A nanobody against a putative zinc ribbon protein from Sebaldella

The surface that this nanobody covers on its target, a putative zinc ribbon domain-containing protein from Sebaldella, has two parts. Helices present a largely hydrophobic face bordered by basic side chains, while loops toward the N-terminus mix polar, acidic and nonpolar groups.

Target sequence: MAEKICQSCAMTLNEEKYHGTNNDGSKNEDYCIFCFKDGDFTYEITMNEMVDKGIDFLKRFGGLNDKNREGIREILNIMYSGLKRWIE

Starting nanobody sequence: QVQLQESGGGLVQAGSSLRLACAATGSNLRFNIMGWYRQAPGKQRGMVAIIFLDGRTSYADSVKGRFTISRDNAKNTVYLQMNSLKPEDTATYYCHAEILPPNPEYAEEFSYWGQGTQVTVSS

A model of the two together, with the target as the first chain:
Amino acid sequence: MAEKICQSCAMTLNEEKYHGTNNDGSKNEDYCIFCFKDGDFTYEITMNEMVDKGIDFLKRFGGLNDKNREGIREILNIMYSGLKRWIE
Amino acid sequence: QVQLQESGGGLVQAGSSLRLACAATGSNLRFNIMGWYRQAPGKQRGMVAIIFLDGRTSYADSVKGRFTISRDNAKNTVYLQMNSLKPEDTATYYCHAEILPPNPEYAEEFSYWGQGTQVTVSS
């Protein structure tokens, strides 16, 4: 099933309140409200930094160790690299 | 009002199988990461298995080859098939789901935990 996802952070966009906003206040079709508001990204970050934040988040819950770090980094890189924000 | 409810735990003999399920209710959101964590008495909570939005998985070394994580997006449910159970698998198993932090400042607001289900494996 093809559900819309935020082209910056991969958050699901299946509820109206999570869509970002264009400069004119209209609903943005590509990005969530946490990434894109009033026609601009809410946060300036590189894809590598975004991946690092995801890894840091998993550390908090014991999901990361020396053996799985590289595999998880690869998964996150693949996931983000397919999104519009990070392709260009 | 996202709620995660685990089921499928129990007391079994070593070598047995169990299937855990975790259903998410209160939202139609698809979570970027869903997973299972476990905590034995006196131990820290640790990752057992996680599954990403694109279907890729990661497992703790201690369960590779014996446990399989899967998800059913239509039911907003994640499963853990646990085969060849050992006494050391005894723990409370917690379901976890998160929407990857869309902005680092909101990271904590999109992480959800179940209440846990007990798995006890006797020798």

Residues are numbered sequentially along each chain, without an antibody numbering scheme. At the outset, the binder's CDR1 lies along the target's N-terminal segment, CDR2 meets target I75 and L76, and CDR3 spreads across target M11, F34 and F57. Framework residues gather around target F61.

Structures and binding outcomes alike are in silico predictions, computed from a model of the interface rather than measured. Each step makes one mutation in the working design, the best sequence so far, and is judged against it.

1. Under Y106F, predicted binding to the target is essentially unaffected. This CDR3 position rests against target F34 whether it holds tyrosine or phenylalanine. The two differ only by a hydroxyl group, which suggests that the ring supplies the contact and the hydroxyl adds little. With no clear gain, the working design keeps Y106.

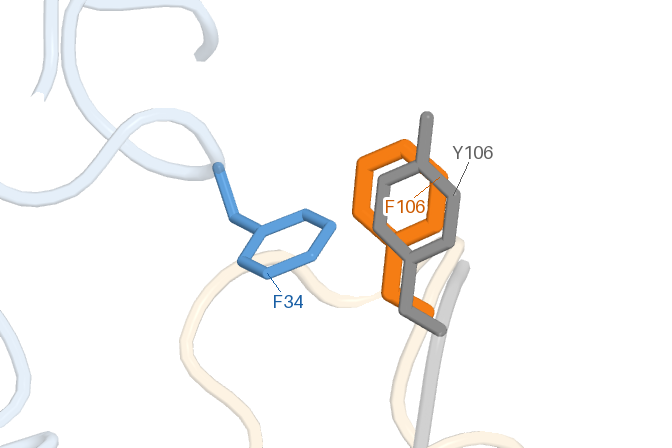
Binder mutation Y106F beside target F34, with the old side chain in gray, the new one in orange and the target in blue. Only one of the repeated predictions is pictured each time, with dashes for its possible hydrogen bonds; the text follows the consensus of the predictions, so the two can differ.

2. At first pass, P101S seems to help predicted binding. The CDR3 proline lies against target F57, whereas serine only grazes target M50 and K53. Elsewhere, binder L29 reaches target M11, binder M47 forms a backbone hydrogen bond with target F61, and several packing contacts are exchanged. Removing proline's backbone constraint may let the loop settle more favorably. S101 enters the working design.

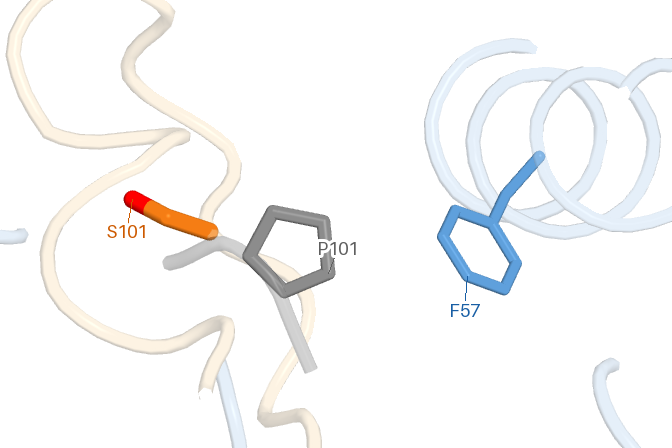
Binder mutation P101S, shown with target F57.

3. For mutation L100R, predicted affinity is down. Leucine at this CDR3 position sits against target G54 and Y80. Arginine hydrogen-bonds to the backbone of target K53 and G54 and touches F57, but gives up Y80. The new bonds probably fail to repay the cost of stripping water from a charged group in nonpolar surroundings. L100 stays.

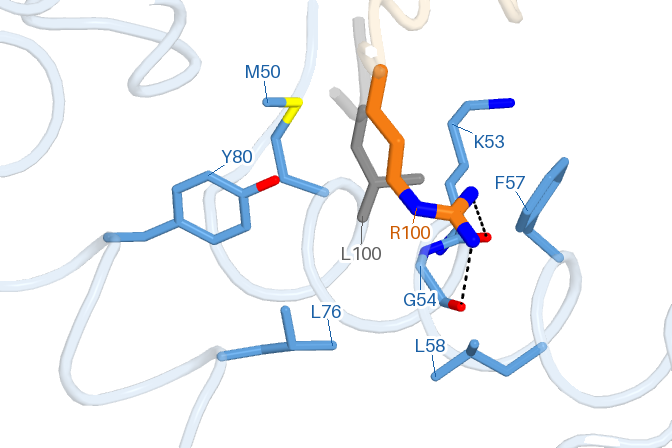
Binder mutation L100R among target residues including K53, G54, F57 and Y80.

4. Under P102W, modelled binding to the target is worse. The CDR3 proline contacts target C35 and M50, while tryptophan leaves C35 and spreads over target Y43, I45, M50 and K53. The binder also loses the L29 contact and M47 hydrogen bond gained in step 2. The bulky indole may buy its wider reach by disturbing the fit elsewhere, and P102 is retained.

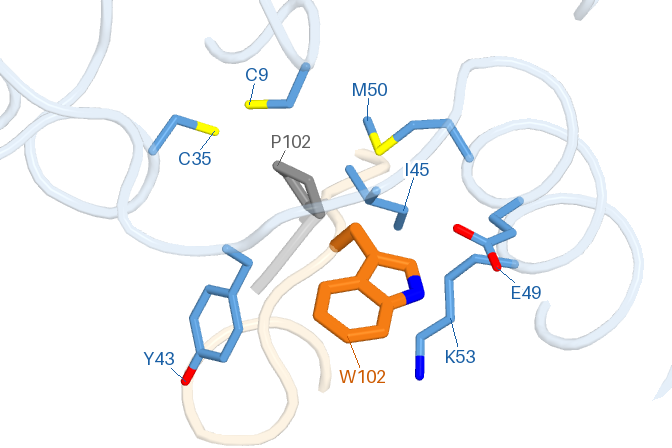
Binder mutation P102W among target residues including C35, Y43, I45, M50 and K53.

5. On a quick reading, S27H seems to hurt predicted binding severely. In the working design, this CDR1 serine only brushes target Y18. With histidine, the model finds no reliable placement for the binder, so no new contacts can be described. The site may have little room for a larger side chain, but that is conjecture. S27 stays.

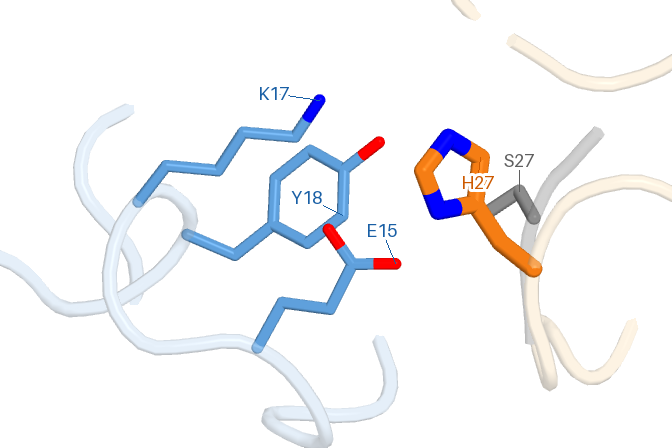
Binder mutation S27H, shown with target E15, K17 and Y18.

6. For mutation D54M, computed affinity is about level. The CDR2 aspartate scarcely reaches target I75, whereas methionine lies against both I75 and M79. A flexible nonpolar chain is chemically suited to this helical patch, yet the added contact brings no clear benefit, for reasons the contacts do not reveal. The working design keeps D54.

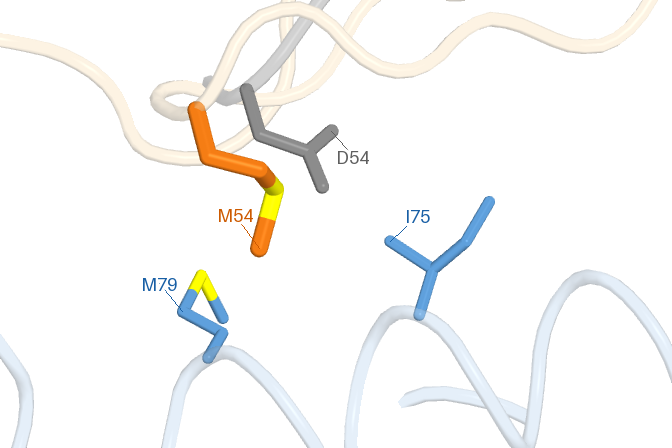
Binder mutation D54M beside target I75 and M79.

7. Under R56T, binding to the target is predicted to be worse. Both side chains at this CDR2 position touch target I75, and nothing changes elsewhere, so the contacts do not explain the decline. One possibility is that arginine's long, flexible chain covers the helix better than a short, branched one. R56 is retained.

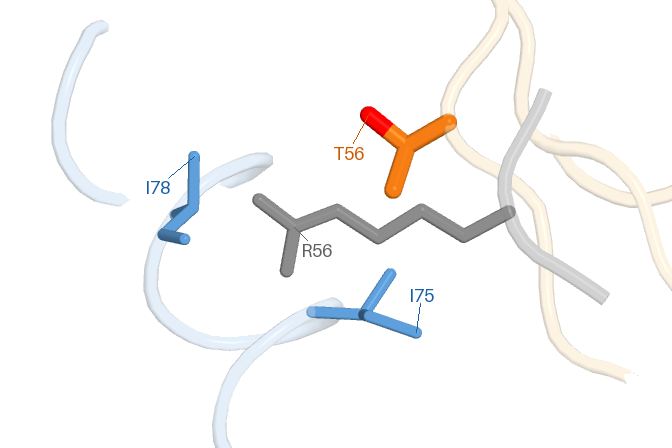
Binder mutation R56T beside target I75 and I78.

8. At first pass, Y106W seems to hurt modelled binding. Tryptophan preserves this CDR3 position's contact with target F34, but among other rearrangements, binder F110 loses target M11 and binder N32 loses target M79. Since phenylalanine is tolerated here, the larger double ring is the likely difficulty, perhaps because it displaces its neighbors. Y106 stays.

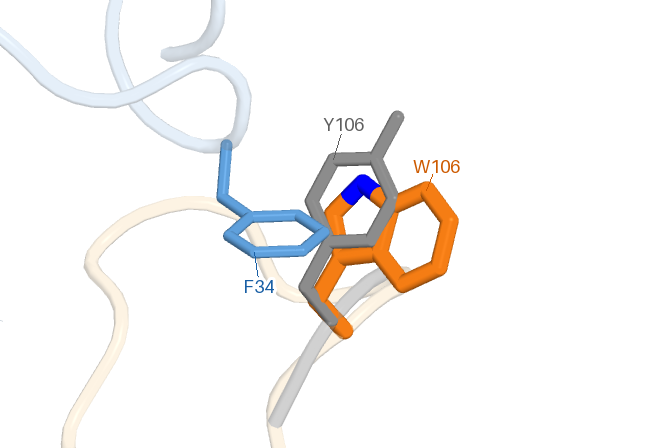
Binder mutation Y106W beside target F34.

9. For mutation S27T, predicted affinity falls. Serine's faint contact with target Y18 disappears, and threonine finds no lasting partner. Contacts are traded elsewhere, with losses that include the backbone hydrogen bond between binder M47 and target F61. Taken with the histidine result, this suggests that CDR1 is sensitive to added bulk here. The working design keeps S27.

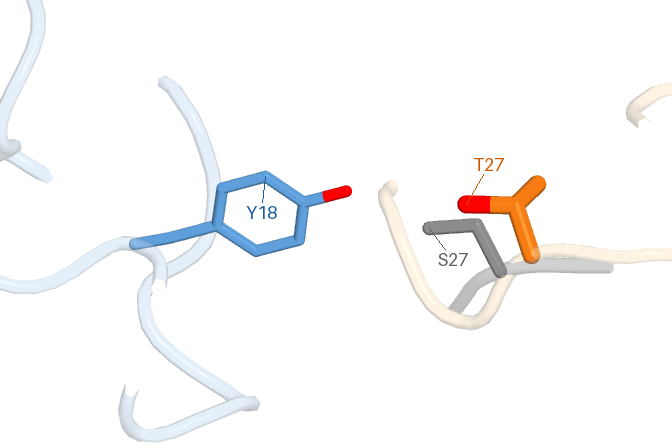
Binder mutation S27T, shown with target Y18.

10. Under F110Y, computed binding to the target is worse. The CDR3 phenylalanine spans target M11 and F34, while tyrosine holds only F34. The added hydroxyl is probably awkward in this nonpolar site and may shift the ring. An exchange that is neutral at binder position 106 thus matters here, and F110 is retained.

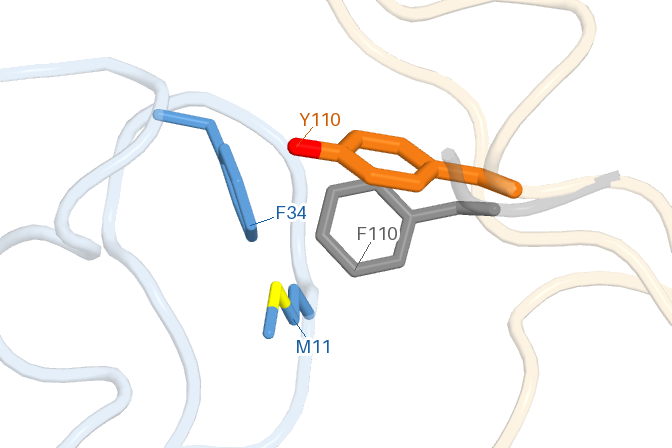
Binder mutation F110Y beside target M11 and F34.

11. On a quick reading, L29E seems to help predicted binding greatly. The CDR1 leucine leans on target M11 and Y18. Glutamate instead lies along target T12, L13 and N14, hydrogen-bonding to T12 and to the backbone of N14 and E15. A carboxylate is well suited to accepting bonds from a loop's exposed amides, which probably explains much of the gain. The binder also shifts its pose, bringing its L53 against target E3 and its N32 into a hydrogen bond with the backbone of target A10. E29 joins S101 in the working design.

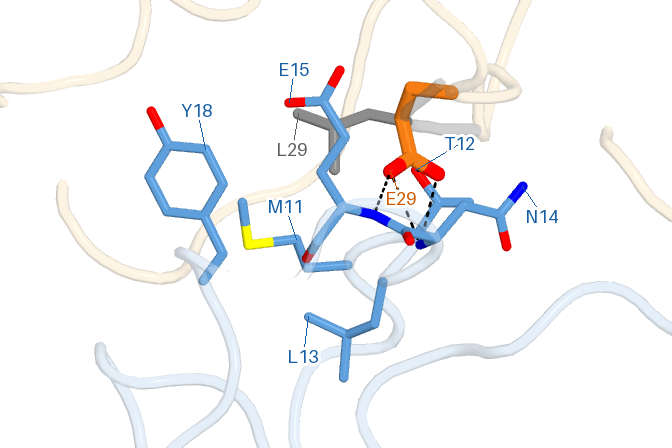
Binder mutation L29E, shown with target M11 through E15 and Y18.

12. For mutation P104L, expected affinity is roughly flat. The CDR3 proline has no persistent target contact in the working design, while leucine reaches target D56 and F57. Among the accompanying changes, binder P102 loses target C35 and binder W113 loses target F61, so gains and losses may cancel. P104 stays.

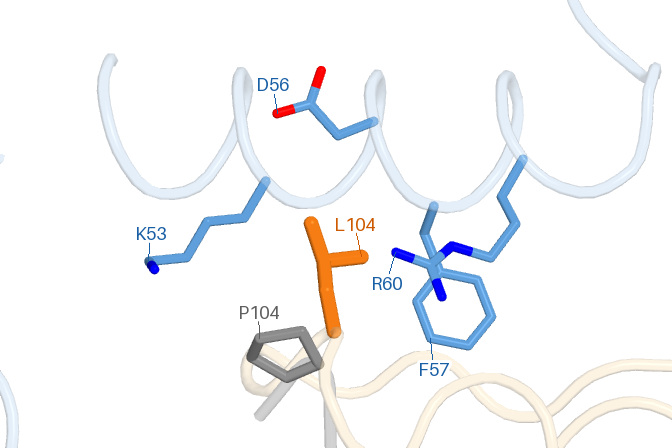
Binder mutation P104L, shown with target K53, D56, F57 and R60.

13. Under R56Y, predicted binding to the target is worse. The CDR2 arginine lies across target I75 and I78, whereas tyrosine keeps I75 but trades I78 for G71 and I72. Neither threonine nor an aromatic ring replaces arginine successfully, which points to its reach, flexibility or charge without distinguishing among them. R56 is retained.

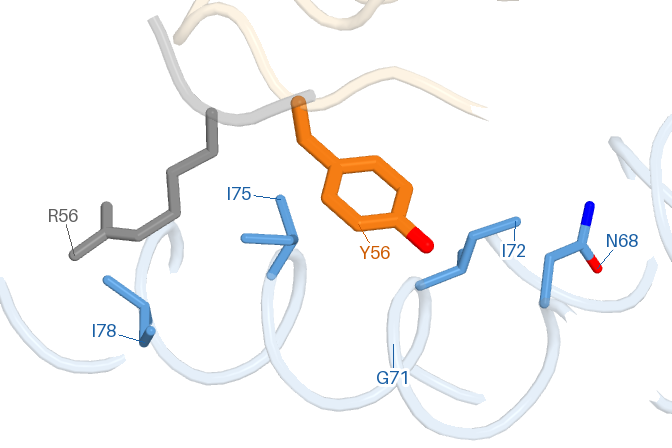
Binder mutation R56Y among target N68, G71, I72, I75 and I78.

14. At first pass, E29F seems to hurt computed binding badly. Phenylalanine touches only target N14 and cannot reproduce glutamate's hydrogen bonds to target T12 and the backbone of N14 and E15. Both nonpolar residues seen at this CDR1 position fare far worse than glutamate, supporting the inference that the polar network is what counts. The working design keeps E29.

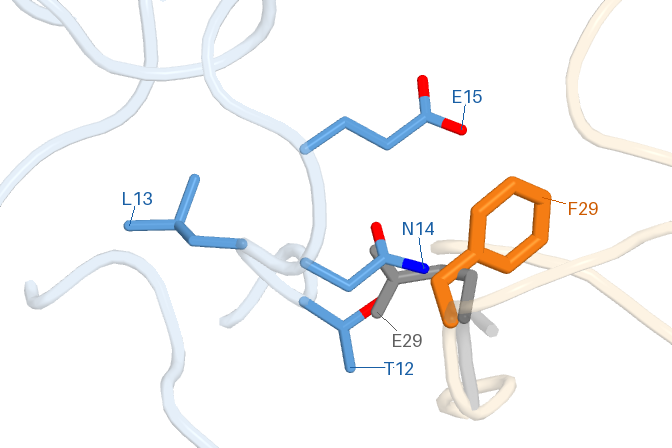
Binder mutation E29F beside target T12, L13, N14 and E15.

15. For mutation L53Y, predicted affinity is sharply down. The CDR2 leucine rests against target E3, which tyrosine hardly reaches. In CDR3, binder E108 loses its salt bridge to target R60, and binder P102 parts from target C35. The larger ring may fit poorly and unsettle the binder well beyond its own site. L53 stays.

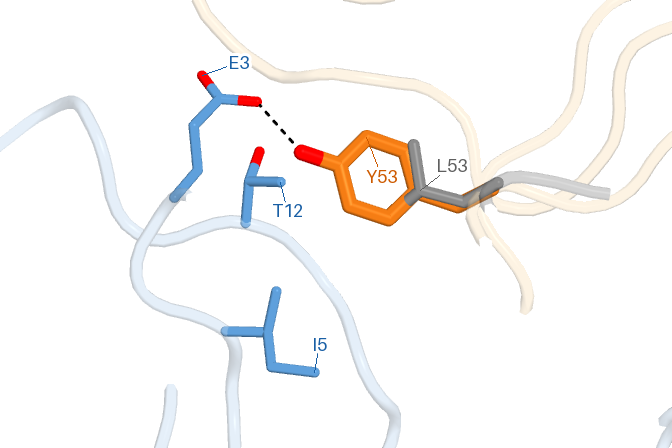
Binder mutation L53Y, shown with target E3, I5 and T12.

16. Under I99H, modelled binding to the target is worse. Histidine maintains this CDR3 position's contact with target M11, but a flat, polar ring is probably a poorer partner for methionine than isoleucine is. Binder R30 and L53 also lose their packing against target E3, although CDR1 gains hydrogen bonds at target L13 and E15. I99 is retained.

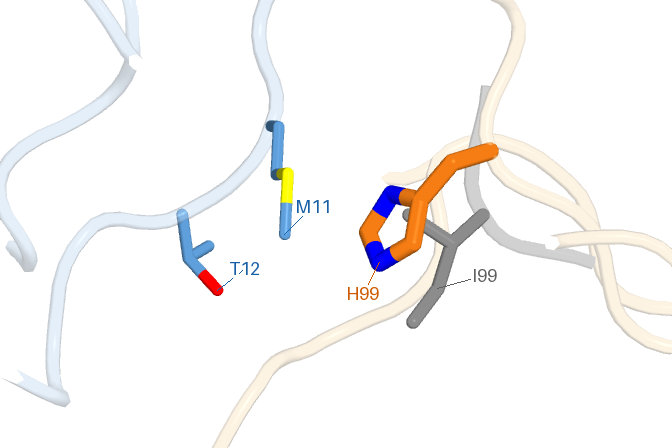
Binder mutation I99H beside target M11 and T12.

17. On a quick reading, I99A seems to hurt predicted binding severely. Alanine makes no lasting contact with target M11, and binder P102 loses target F34 and C35. Extra CDR1 hydrogen bonds again fail to compensate. The penalty exceeds that of histidine, suggesting that the site needs to be filled, preferably with a nonpolar group. I99 stays.

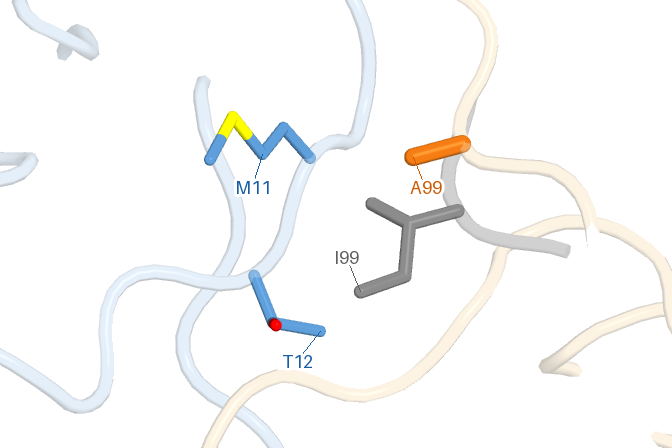
Binder mutation I99A beside target M11 and T12.

The best design overall carries P101S and L29E. It is predicted to bind far better than the starting nanobody, and its interface is modelled with confidence.

Final sequence: QVQLQESGGGLVQAGSSLRLACAATGSNERFNIMGWYRQAPGKQRGMVAIIFLDGRTSYADSVKGRFTISRDNAKNTVYLQMNSLKPEDTATYYCHAEILSPNPEYAEEFSYWGQGTQVTVSS

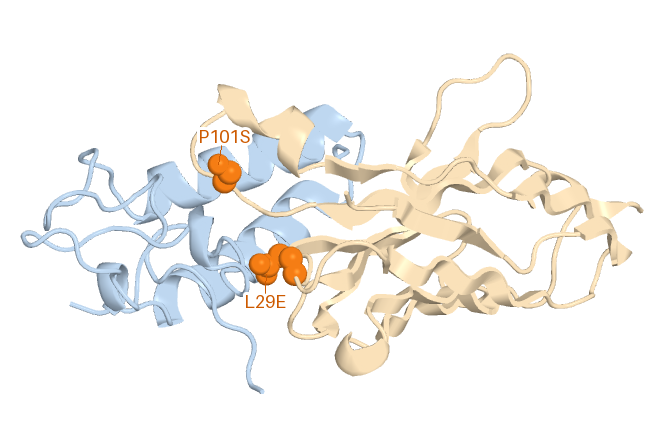
The whole final complex, with the target in pale blue, the binder in pale orange and the side chains that differ from the start as orange spheres.

The predictions favor a binder that meets the target's N-terminal loop with both polar and nonpolar groups. Binder position 29 does best with glutamate, which accepts hydrogen bonds from target T12, N14 and E15. Nearby, target M11 is best covered by a substantial aliphatic side chain at binder position 99 and an unsubstituted phenyl ring at 110. Binder position 106 accepts tyrosine or phenylalanine against target F34.

Elsewhere in the binder, the predictions favor leucine at 53 against target E3, arginine at 56 across target I75 and I78, and leucine, serine and proline at 100 through 102. The final model also places binder Y37, H96 and W113 around target F61, with salt bridges from binder D61 and E108 to target K67 and R60 respectively, although no step mutates these positions.

The changes to avoid in the binder are added bulk at 27, 53, 102 and 106, a nonpolar side chain at 29, a small one at 99, and added polarity or charge at 99, 100 and 110. Extra hydrophobic contact, as at 54 and 104, is not enough by itself to improve predicted binding.